# Substitutions in an antibody Fv modelled against a LexA DNA-binding domain protein

The target is a LexA repressor DNA-binding domain-containing protein from Symbiobacterium.

Target sequence (residues cited without a prefix): MTTSYADEALIDSLQRTNARLQEENRLLRQMLNLTPAQRRVYQAIAELEQELGYAPTLRQVADRAGLRSTATVHAHLQRLLQAGVIRRASRTVGYTTRGQAS

Starting Fv (heavy chain H:, light chain L:, each numbered sequentially): VH: QVQLLESGGKLVKPGGSLRLSCAASGFIISMFYNIWIRQAPGKGLEWISYINISGNRIIYADSLMGRFTISRDNAKNSLYLQMNSLRTEDTAVYYCARALFELISSGRLVRVMSHWGQGTLVTVSS VL: DIVMTQSPLSLPVTPGEPASISCRSSQSLVNSNGKNWLEWYLQKPGQSPQLLIYLASNRFSGVPDRFSGSGSGTDFTLKISRVEAEDAGVYYCMQSLLSPRTFGGGTKVEIK

Here is the predicted structure of the unmutated complex.
Amino acid sequence: MTTSYADEALIDSLQRTNARLQEENRLLRQMLNLTPAQRRVYQAIAELEQELGYAPTLRQVADRAGLRSTATVHAHLQRLLQAGVIRRASRTVGYTTRGQAS
Amino acid sequence: QVQLLESGGKLVKPGGSLRLSCAASGFIISMFYNIWIRQAPGKGLEWISYINISGNRIIYADSLMGRFTISRDNAKNSLYLQMNSLRTEDTAVYYCARALFELISSGRLVRVMSHWGQGTLVTVSS
Amino acid sequence: DIVMTQSPLSLPVTPGEPASISCRSSQSLVNSNGKNWLEWYLQKPGQSPQLLIYLASNRFSGVPDRFSGSGSGTDFTLKISRVEAEDAGVYYCMQSLLSPRTFGGGTKVEIK
């Protein structure tokens, strides 16, 4: 009976850990499930950055990936953003939380 | 959440070898650029090696003189630094870092070292 | 390799007052697209480094607006408009134009 507080604290800790692991697992699965087209866009970004010495524009990515429209590149970038393999810059407002995960 | 945890730093005699590990959590290590940076006690930062997302481009600082090897093990989601022929000047805290592309409002992509581990201390002494 | 030179080496600052840190590169950090490939990092006592500024003047996510970067070519400046106690640490510039990347020697900002 004296163990009920300790048991409740342990259960709460395990539940928080489980929730954190489930969210991490979901994000990792998004990275693994990138389509070949999405991976090709990501590869094009990396190839161009290596060749240019700086990160490419969306037009340059479209040309390298064999895509006619930058709108198509943008659509693939949204999936890369959702998967966390690239990150959207956020505006700084001076009082925002530091160390926010990408 | 994205985390990097270095391990394996210890005291080693000159001429010895040591392998450092960097365990990644919250991301797949082979989908990003990975970098080793070191900092000798009381000194500044030194970029020492890097591996790109495909693993087909690896760059070392000239100061390493071919003594170090960077690698990844996808099954363990880990980055490694194999250090051979250690010298006293290799004494440092060794950090691993992850770089990724950031999309800014102009529509341009910029690669940045956004996440760093906490470091592991390597001491090379007689 | 591109040599990065910082000044001053040490900068004692009274809280609330401005601070200015200089960084010079041995060659231009401007590439063909006109961007300056210069980054600023802060290493607080007992912590790993954190990115503050990229492309000479862009604040990284979560960095307060009291930090600003400026300069072009070979001469760059980081300014802190009103230094706070939490800003203490060693500031490093790094060139991101060529491999290997190279850091400046650091500037230690101390709160008086």
């Amino acid at each position: 009976m004296t163990t009920s507080y300790a048991d409740e604290a342990l259960i709460d800790s395990l539940q928080r850990t489980n929730a954190r692991l489930q969210e991490e697992n979901r994000l990792l699965r998004q990275m693994l499930n990138l389509t070949p087209a999405q991976r090709r866009v990501y590869q094009a970004i990396a190839e161009l950055e290596q060749e240019l010495g700086y990160a490419p524009t969306l037009r340059q990515v479209a040309d390298r990936a064999g895509l006619r429209s930058t709108a198509t590149v943008h659509a693939h970038l949204q999936r890369l953003l959702q998967a966390g393999v690239i990150r959207r810059a956020s505006r700084t407002v001076g009082y925002t939380t530091r160390g926010q995960a990408s | 959440q994205v985390q990097l945890l270095e391990s394996g730093g210890k005291l080693v005699k000159p001429g010895g070898s040591l392998r450092l590990s960097c365990a990644a959590s919250g991301f797949i290590i082979s989908m990003f650029y990975n970098i080793w940076i070191r900092q000798a006690p009381g000194k500044g930062l030194e970029w020492i090696s890097y591996i790109n997302i495909s693993g087909n481009r690896i760059i070392y600082a000239d100061s390493l003189m071919g003594r170090f090897t960077i690698s990844r093990d996808n099954a363990k989601n880990s980055l490694y630094l194999q250090m051979n022929s250690l010298r006293t000047e290799d004494t440092a805290v060794y950090y691993c870092a992850r770089a990724l592309f950031e999309l800014i409002s102009s529509g341009r992509l910029v690669r940045v070292m956004s996440h760093w581990g906490q470091g592991t201390l390597v001491t090379v002494s007689s | 390799d591109i040599v990065m030179t910082q000044s001053p080496l040490s900068l004692p600052v009274t809280p609330g007052e401005p601070a200015s840190i200089s960084c010079r590169s041995s060659q231009s950090l401007v590439n063909s697209n006109g961007k300056n490939w210069l980054e600023w990092y802060l290493q607080k006592p007992g912590q790993s480094p954190q990115l503050l500024i990229y492309l000479a003047s862009n604040r990284f996510s979560g960095v307060p607006d009291r930090f600003s970067g400026s300069g072009s070519g070979t001469d760059f400046t980081l300014k802190i408009s009103r230094v706070e106690a939490e800003d203490a640490g060693v500031y490093y510039c790094m060139q991101s134009l060529l491999s290997p990347r190279t850091f400046g020697g650091g500037t230690k900002v101390e709160i008086k």

All structures and binding effects described here come from computation rather than measurement.

## 1. H:F101R

In the starting design, our first baseline, H:F101 of CDR-H3 lies against I45, A46, E49, A55 and I86, with a backbone hydrogen bond to R87. Taken on its own, H:F101R appears to disfavor predicted binding strongly. The mutant cannot be placed reliably, probably because this largely nonpolar surface suits a ring better than a charge.

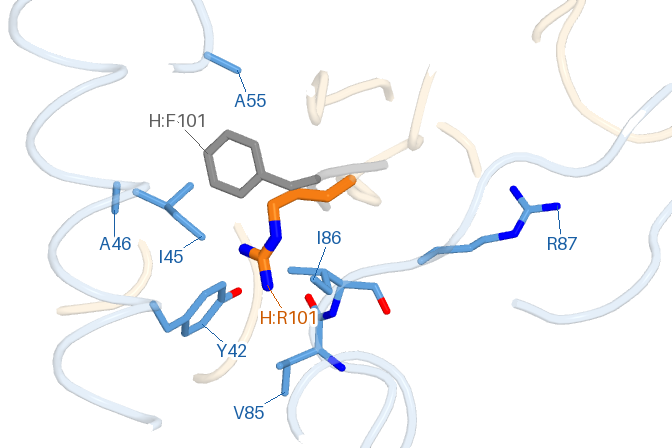
H:F101R laid onto the earlier pose near I45, A46 and I86, with the old side chain gray, the new one orange and target residues blue. Only one of the repeated predictions is pictured each time, with dashes for its possible hydrogen bonds; only those that persist from model to model count as bonds in the text.

## 2. H:L109F

H:L109, further along CDR-H3, touches only I45. Given H:L109F, the mutant is expected to surpass the baseline, and it becomes the new one. The pose shifts, and the ring reaches I45, P56, T57, L58, V61 and L77. Backbone hydrogen bonds join H:F109 to P56 and H:G107 to L58. Filling this hydrophobic pocket seems to outweigh H:F101 losing A55 and I86.

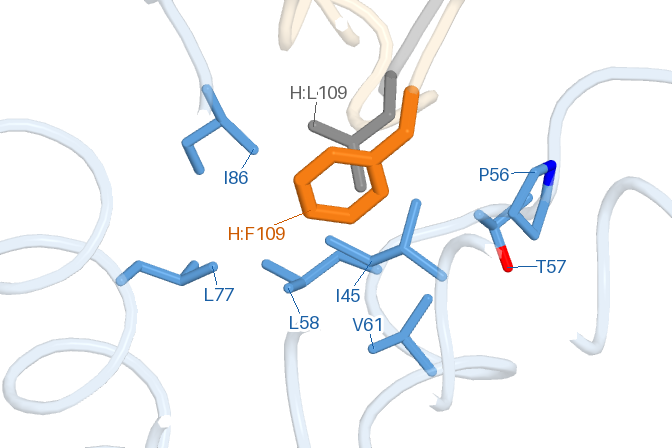
H:L109F with I45, P56, L58, V61 and L77.

## 3. H:F109L+L:S99R

H:F109 fills that pocket, while L:S99 in CDR-L3 has no persistent contact. H:F109L+L:S99R weakens predicted binding. Leucine retreats to I45, the backbone bonds to P56 and L58 go, and the arginine merely grazes Q50. This fits the ring's apparent importance, though the arginine may contribute.

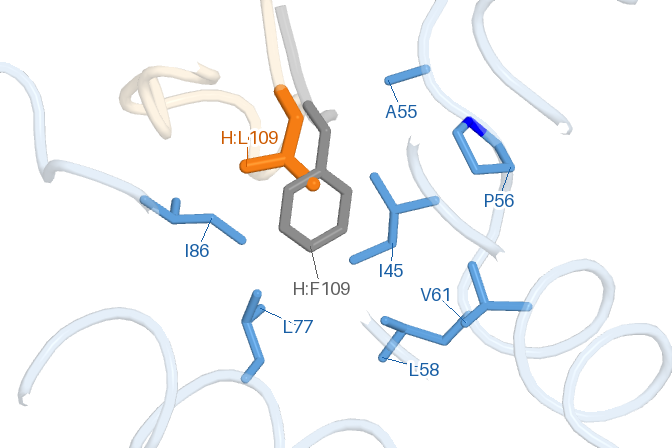
H:F109L with I45, P56, L58, V61 and L77.

## 4. H:M31R+H:Y33F

In CDR-H1, H:M31 rests against the target's own M31 and bonds to Y42 through its backbone; H:Y33 brushes A46 and E49. For H:M31R+H:Y33F, the prediction is a much worse binder. Arginine keeps the backbone bond but loses M31, and phenylalanine only skims A46. Either the lost nonpolar contact or the missing hydroxyl could be responsible.

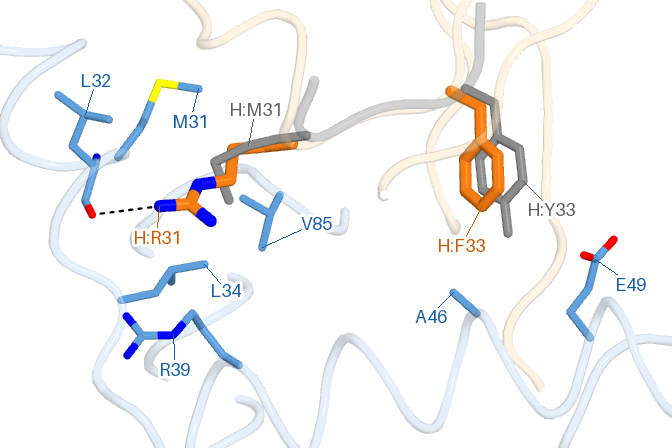
H:M31R+H:Y33F with target M31, A46, E49 and V85.

## 5. H:F32Y+L:N33D

H:F32 in CDR-H1 contacts target M31 and V85, and L:N33 in CDR-L1 contacts Y54. Taken together, H:F32Y+L:N33D appears to favor binding in the model, and both enter the baseline. Tyrosine preserves the packing and adds a hydrogen bond to the G84 backbone, while aspartate stays against Y54. The new bond is a plausible explanation, but neither substitution is isolated.

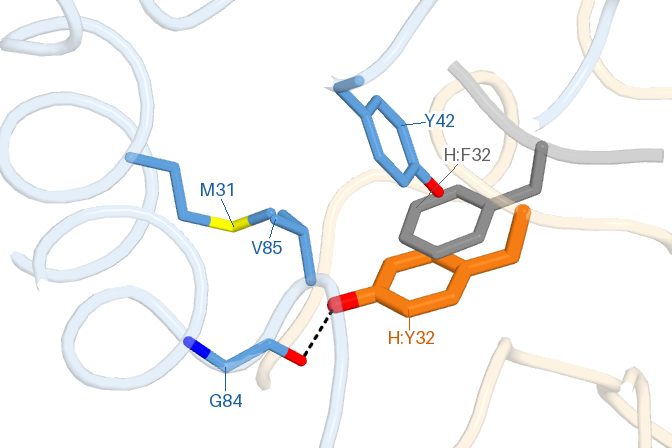
H:F32Y with target M31, G84 and V85.

## 6. L:D33R

L:D33 sits against Y54. Given L:D33R, the mutant is expected to fall short of the baseline. Arginine keeps that contact and even hydrogen-bonds to Y54, but L:N31 loses its bond to the G53 backbone. The long, positive side chain may unsettle its neighbors.

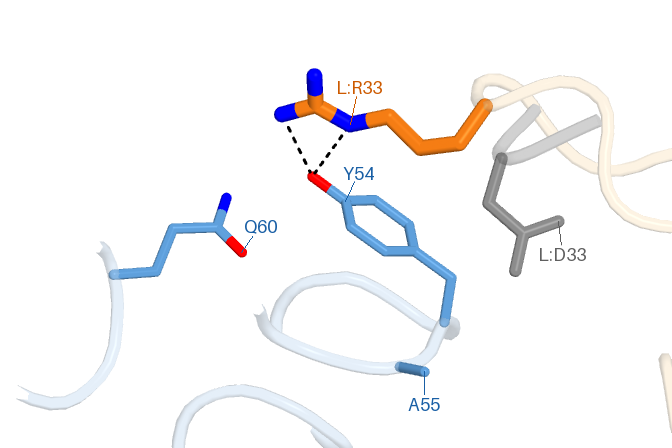
L:D33R with Y54, A55 and Q60.

## 7. H:Y32W+L:R59D

H:Y32 touches target M31 and V85 and bonds to G84; L:R59 in CDR-L2 lies at the fringe, near V93. H:Y32W+L:R59D greatly weakens predicted binding. Tryptophan retains only V85, and a new salt bridge from L:D59 to R91 does not rescue the mutant. The larger ring may fit poorly, though the charge reversal could also cost something.

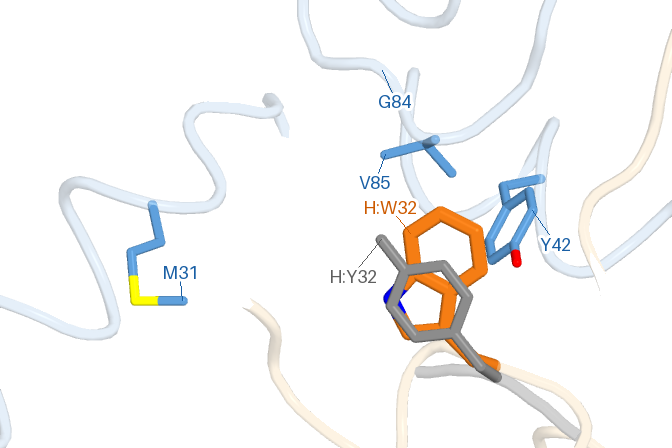
H:Y32W with target M31, G84 and V85.

## 8. H:I28P+H:F109L

H:I28 in CDR-H1 leans on the target helix at L28 and M31, and H:F109 occupies its pocket. With H:I28P+H:F109L, the model gives a much worse binder. No dependable pose emerges. Proline may distort CDR-H1 while leucine underfills the pocket, but their effects cannot be separated.

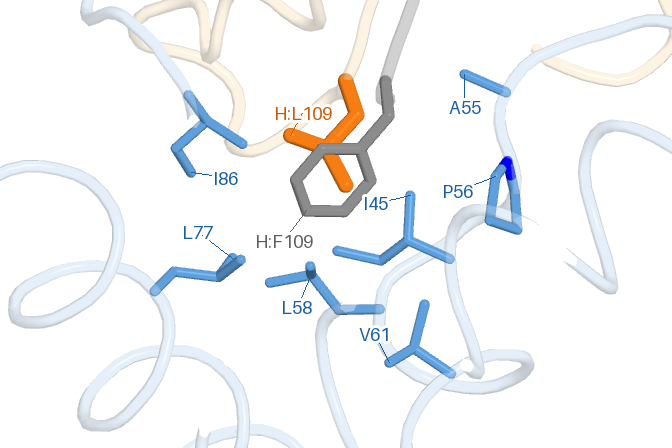
H:F109L with I45, L58, V61 and L77.

## 9. H:M31D+H:V112I

H:M31 now contacts both target M31 and Y42, whereas H:V112 in CDR-H3 makes no lasting contact. As a pair, H:M31D+H:V112I appears to disfavor predicted binding. Aspartate keeps only the backbone bond to Y42, H:I28 loses target M31, and H:I112 stays off the target. As with arginine, a charge seems a poor replacement for methionine on this greasy patch.

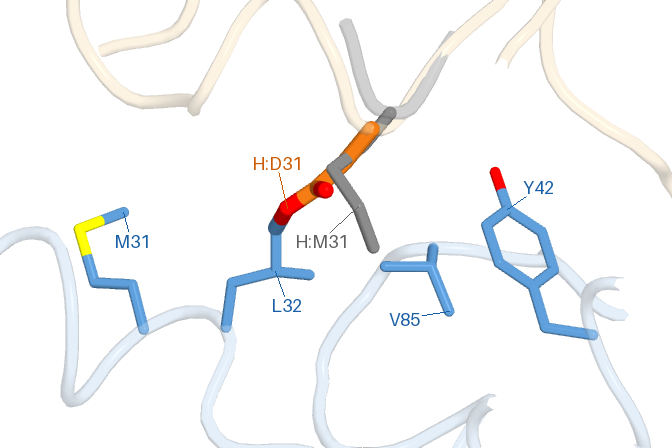
H:M31D with target M31, L32, Y42 and V85.

## 10. H:R57L+H:F109M

H:R57 in CDR-H2 lies against Q50, and H:F109 reaches in to V61 and L77. Given H:R57L+H:F109M, the mutant is expected to fall far short of the baseline. Its placement is uncertain. Flexible methionine may be no substitute for a rigid ring, and leucine may suit polar Q50 badly.

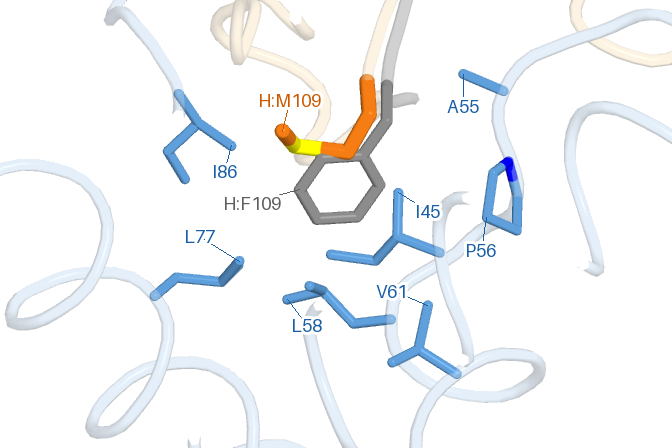
H:F109M with I45, L58, V61 and L77.

## 11. H:L103Y+L:S61D

H:L103 in CDR-H3 pairs backbone to backbone with R87 and A89, and L:S61 in CDR-L2 hydrogen-bonds to R87. H:L103Y+L:S61D sharply weakens predicted binding. Yet tyrosine keeps the pairing and reaches L58 and L77, while aspartate forms a salt bridge with R87. The contacts do not explain the loss.

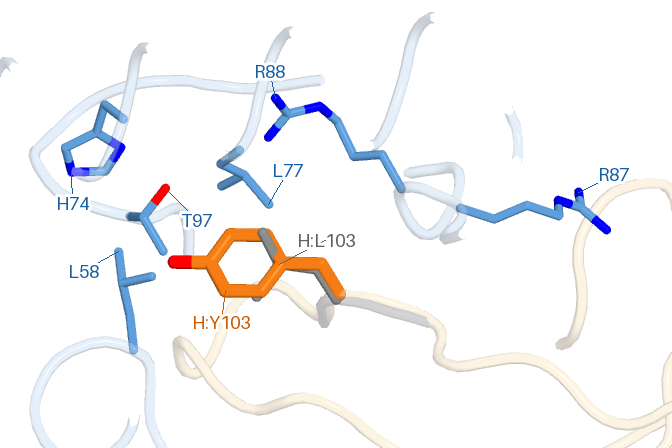
H:L103Y with L58, L77 and R87.

## 12. H:R108M

H:R108 in CDR-H3 lies along A55 and T57 and hydrogen-bonds to the A55 backbone. For H:R108M, essentially no change in binding is predicted, so the baseline stands. Methionine keeps only its packing against A55, and H:N52 loses a bond to Q50. The arginine's charge therefore seems dispensable.

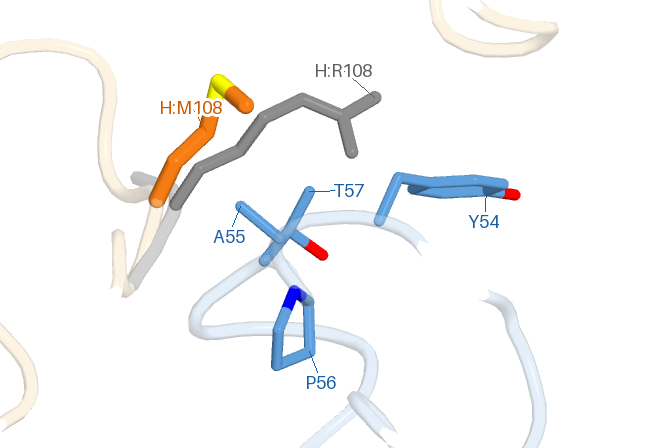
H:R108M with A55, P56 and T57.

## 13. H:L103Q

H:L103 holds R87 and A89 through its main chain. Taken on its own, H:L103Q appears to disfavor binding heavily in the model. No reliable pose remains. Since glutamine has the same backbone groups, leucine's side chain probably matters, perhaps by supporting the loop's shape.

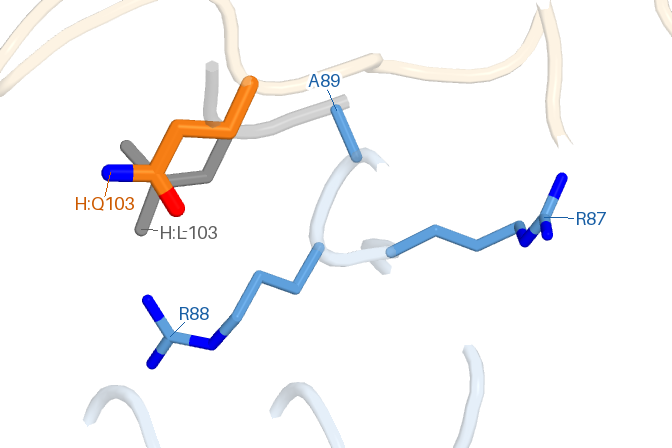
H:L103Q laid onto the earlier pose beside R87, R88 and A89.

## 14. H:Y32F+H:F109L

H:Y32 bonds to G84, and H:F109 sits in the pocket. Given H:Y32F+H:F109L, the mutant is expected to fall far below the baseline. Phenylalanine keeps target M31 and V85 but has no hydroxyl for G84. Leucine again touches only I45, without the backbone bonds to P56 and L58. Both losses probably count.

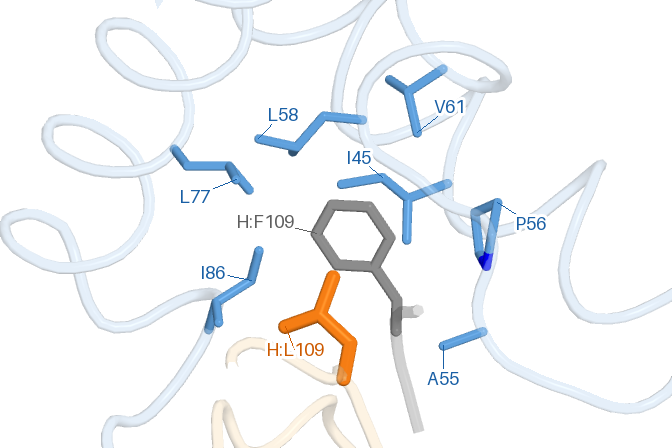
H:F109L with I45, P56, L58 and L77.

## 15. L:Y54K+L:F60K

The framework residue L:Y54 skims A89, and L:F60 in CDR-L2 rests against R87. L:Y54K+L:F60K weakens predicted binding. L:K54 only brushes A89 and S90, L:K60 leaves R87, and CDR-L1 loses contacts with target G53 and Y54. Lysine is plausibly unwelcome beside a positive arginine, although both rings are removed at once.

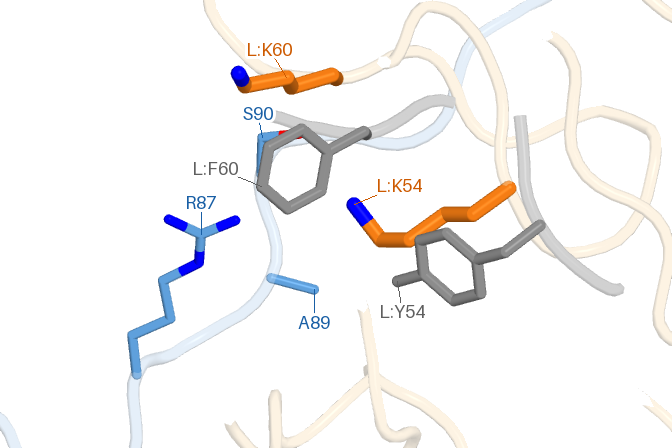
L:Y54K+L:F60K with R87, A89 and S90.

## 16. H:V112I+L:W37Y

H:V112 has no regular contact, while L:W37 in CDR-L1 touches target Y54 and A55. For H:V112I+L:W37Y, the prediction is a better binder, and the pair joins the baseline. L:Y37 stays against Y54 and hydrogen-bonds to the A55 backbone; L:N31 regains Y54 and H:E102 reaches R88. The hydroxyl is the likelier cause, but H:I112, still off the target, could help indirectly.

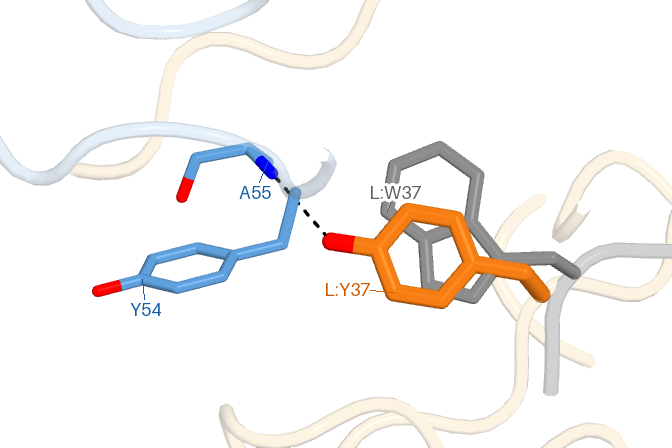
L:W37Y with target Y54 and A55.

## 17. H:F109I

H:F109 contacts I45, P56, T57, L58, V61 and L77. Taken on its own, H:F109I appears to disfavor predicted binding strongly. The pose shifts, and isoleucine keeps just I45, L77 and the backbone bond to P56. Hydrophobicity alone seems insufficient without the ring's size and shape.

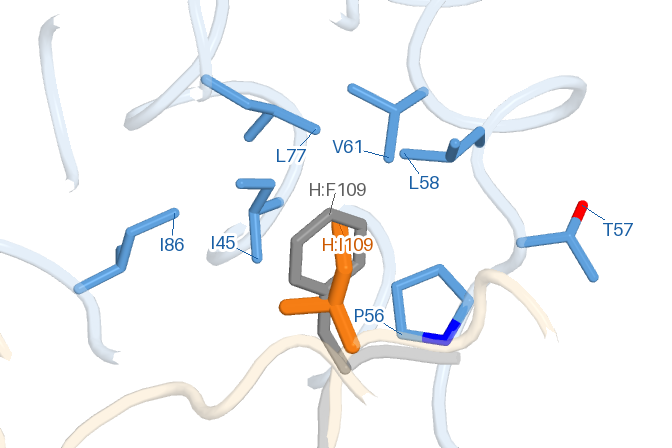
H:F109I with I45, P56, L58, V61 and L77.

## 18. H:I28T+H:F109L

H:I28 now lies against L27 and L28, with H:F109 still in the pocket. Given H:I28T+H:F109L, the mutant is expected to trail the baseline by a wide margin. It finds no convincing pose. Threonine puts a hydroxyl beside leucines, but the loss of the ring obscures its separate effect.

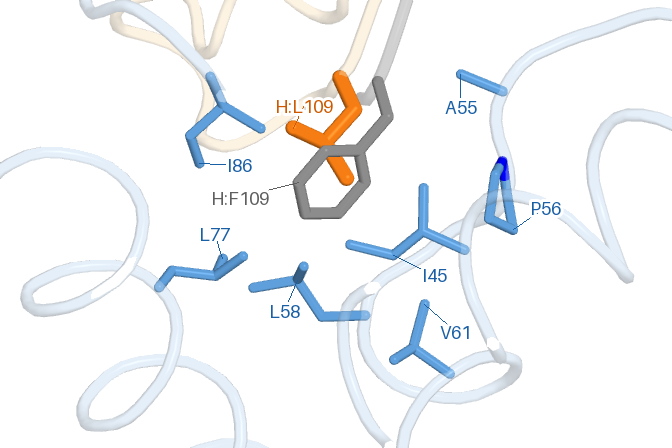
H:F109L with I45, L58, V61 and L77.

## What the target wants

The best design is mutant 16, carrying H:F32Y+H:L109F+H:V112I+L:N33D+L:W37Y. Its interface is modelled with confidence, and it is predicted to bind far better than the start.

Final sequence: VH: QVQLLESGGKLVKPGGSLRLSCAASGFIISMYYNIWIRQAPGKGLEWISYINISGNRIIYADSLMGRFTISRDNAKNSLYLQMNSLRTEDTAVYYCARALFELISSGRFVRIMSHWGQGTLVTVSS VL: DIVMTQSPLSLPVTPGEPASISCRSSQSLVNSDGKNYLEWYLQKPGQSPQLLIYLASNRFSGVPDRFSGSGSGTDFTLKISRVEAEDAGVYYCMQSLLSPRTFGGGTKVEIK

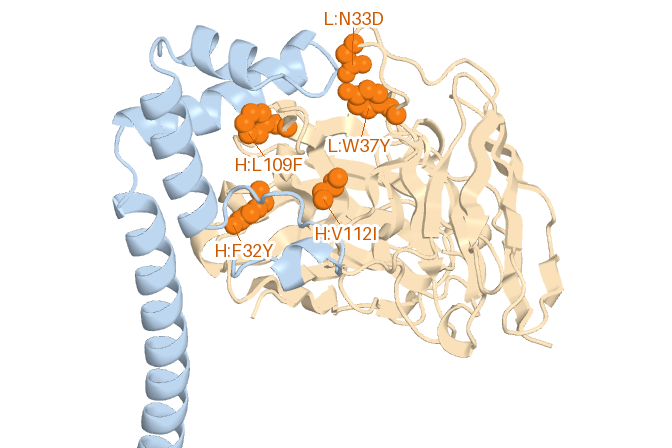
The final complex, with the target pale blue, the binder pale orange and side chains that differ from the start as orange spheres.

The predictions favor an interface built around CDR-H3: phenylalanine at H:109 in the pocket between I45, L58, V61 and L77, phenylalanine at H:101 against I45, A46 and E49, and leucine at H:103, whose backbone pairs with R87 and A89. Salt bridges from H:E102 to R87 and H:R111 to E49 persist but go untested, while H:108 tolerates methionine.

Around this core, with less certainty because the substitutions come in pairs, they favor nonpolar residues at H:28 and H:31, an aromatic ring at L:60, and tyrosines at H:32 and L:37 that reach the backbone of G84 and A55.

They argue against aliphatic side chains at H:109, charge at H:101 and probably H:31, glutamine at H:103 and arginine at L:33. An added salt bridge or hydrogen bond does not by itself ensure better predicted binding.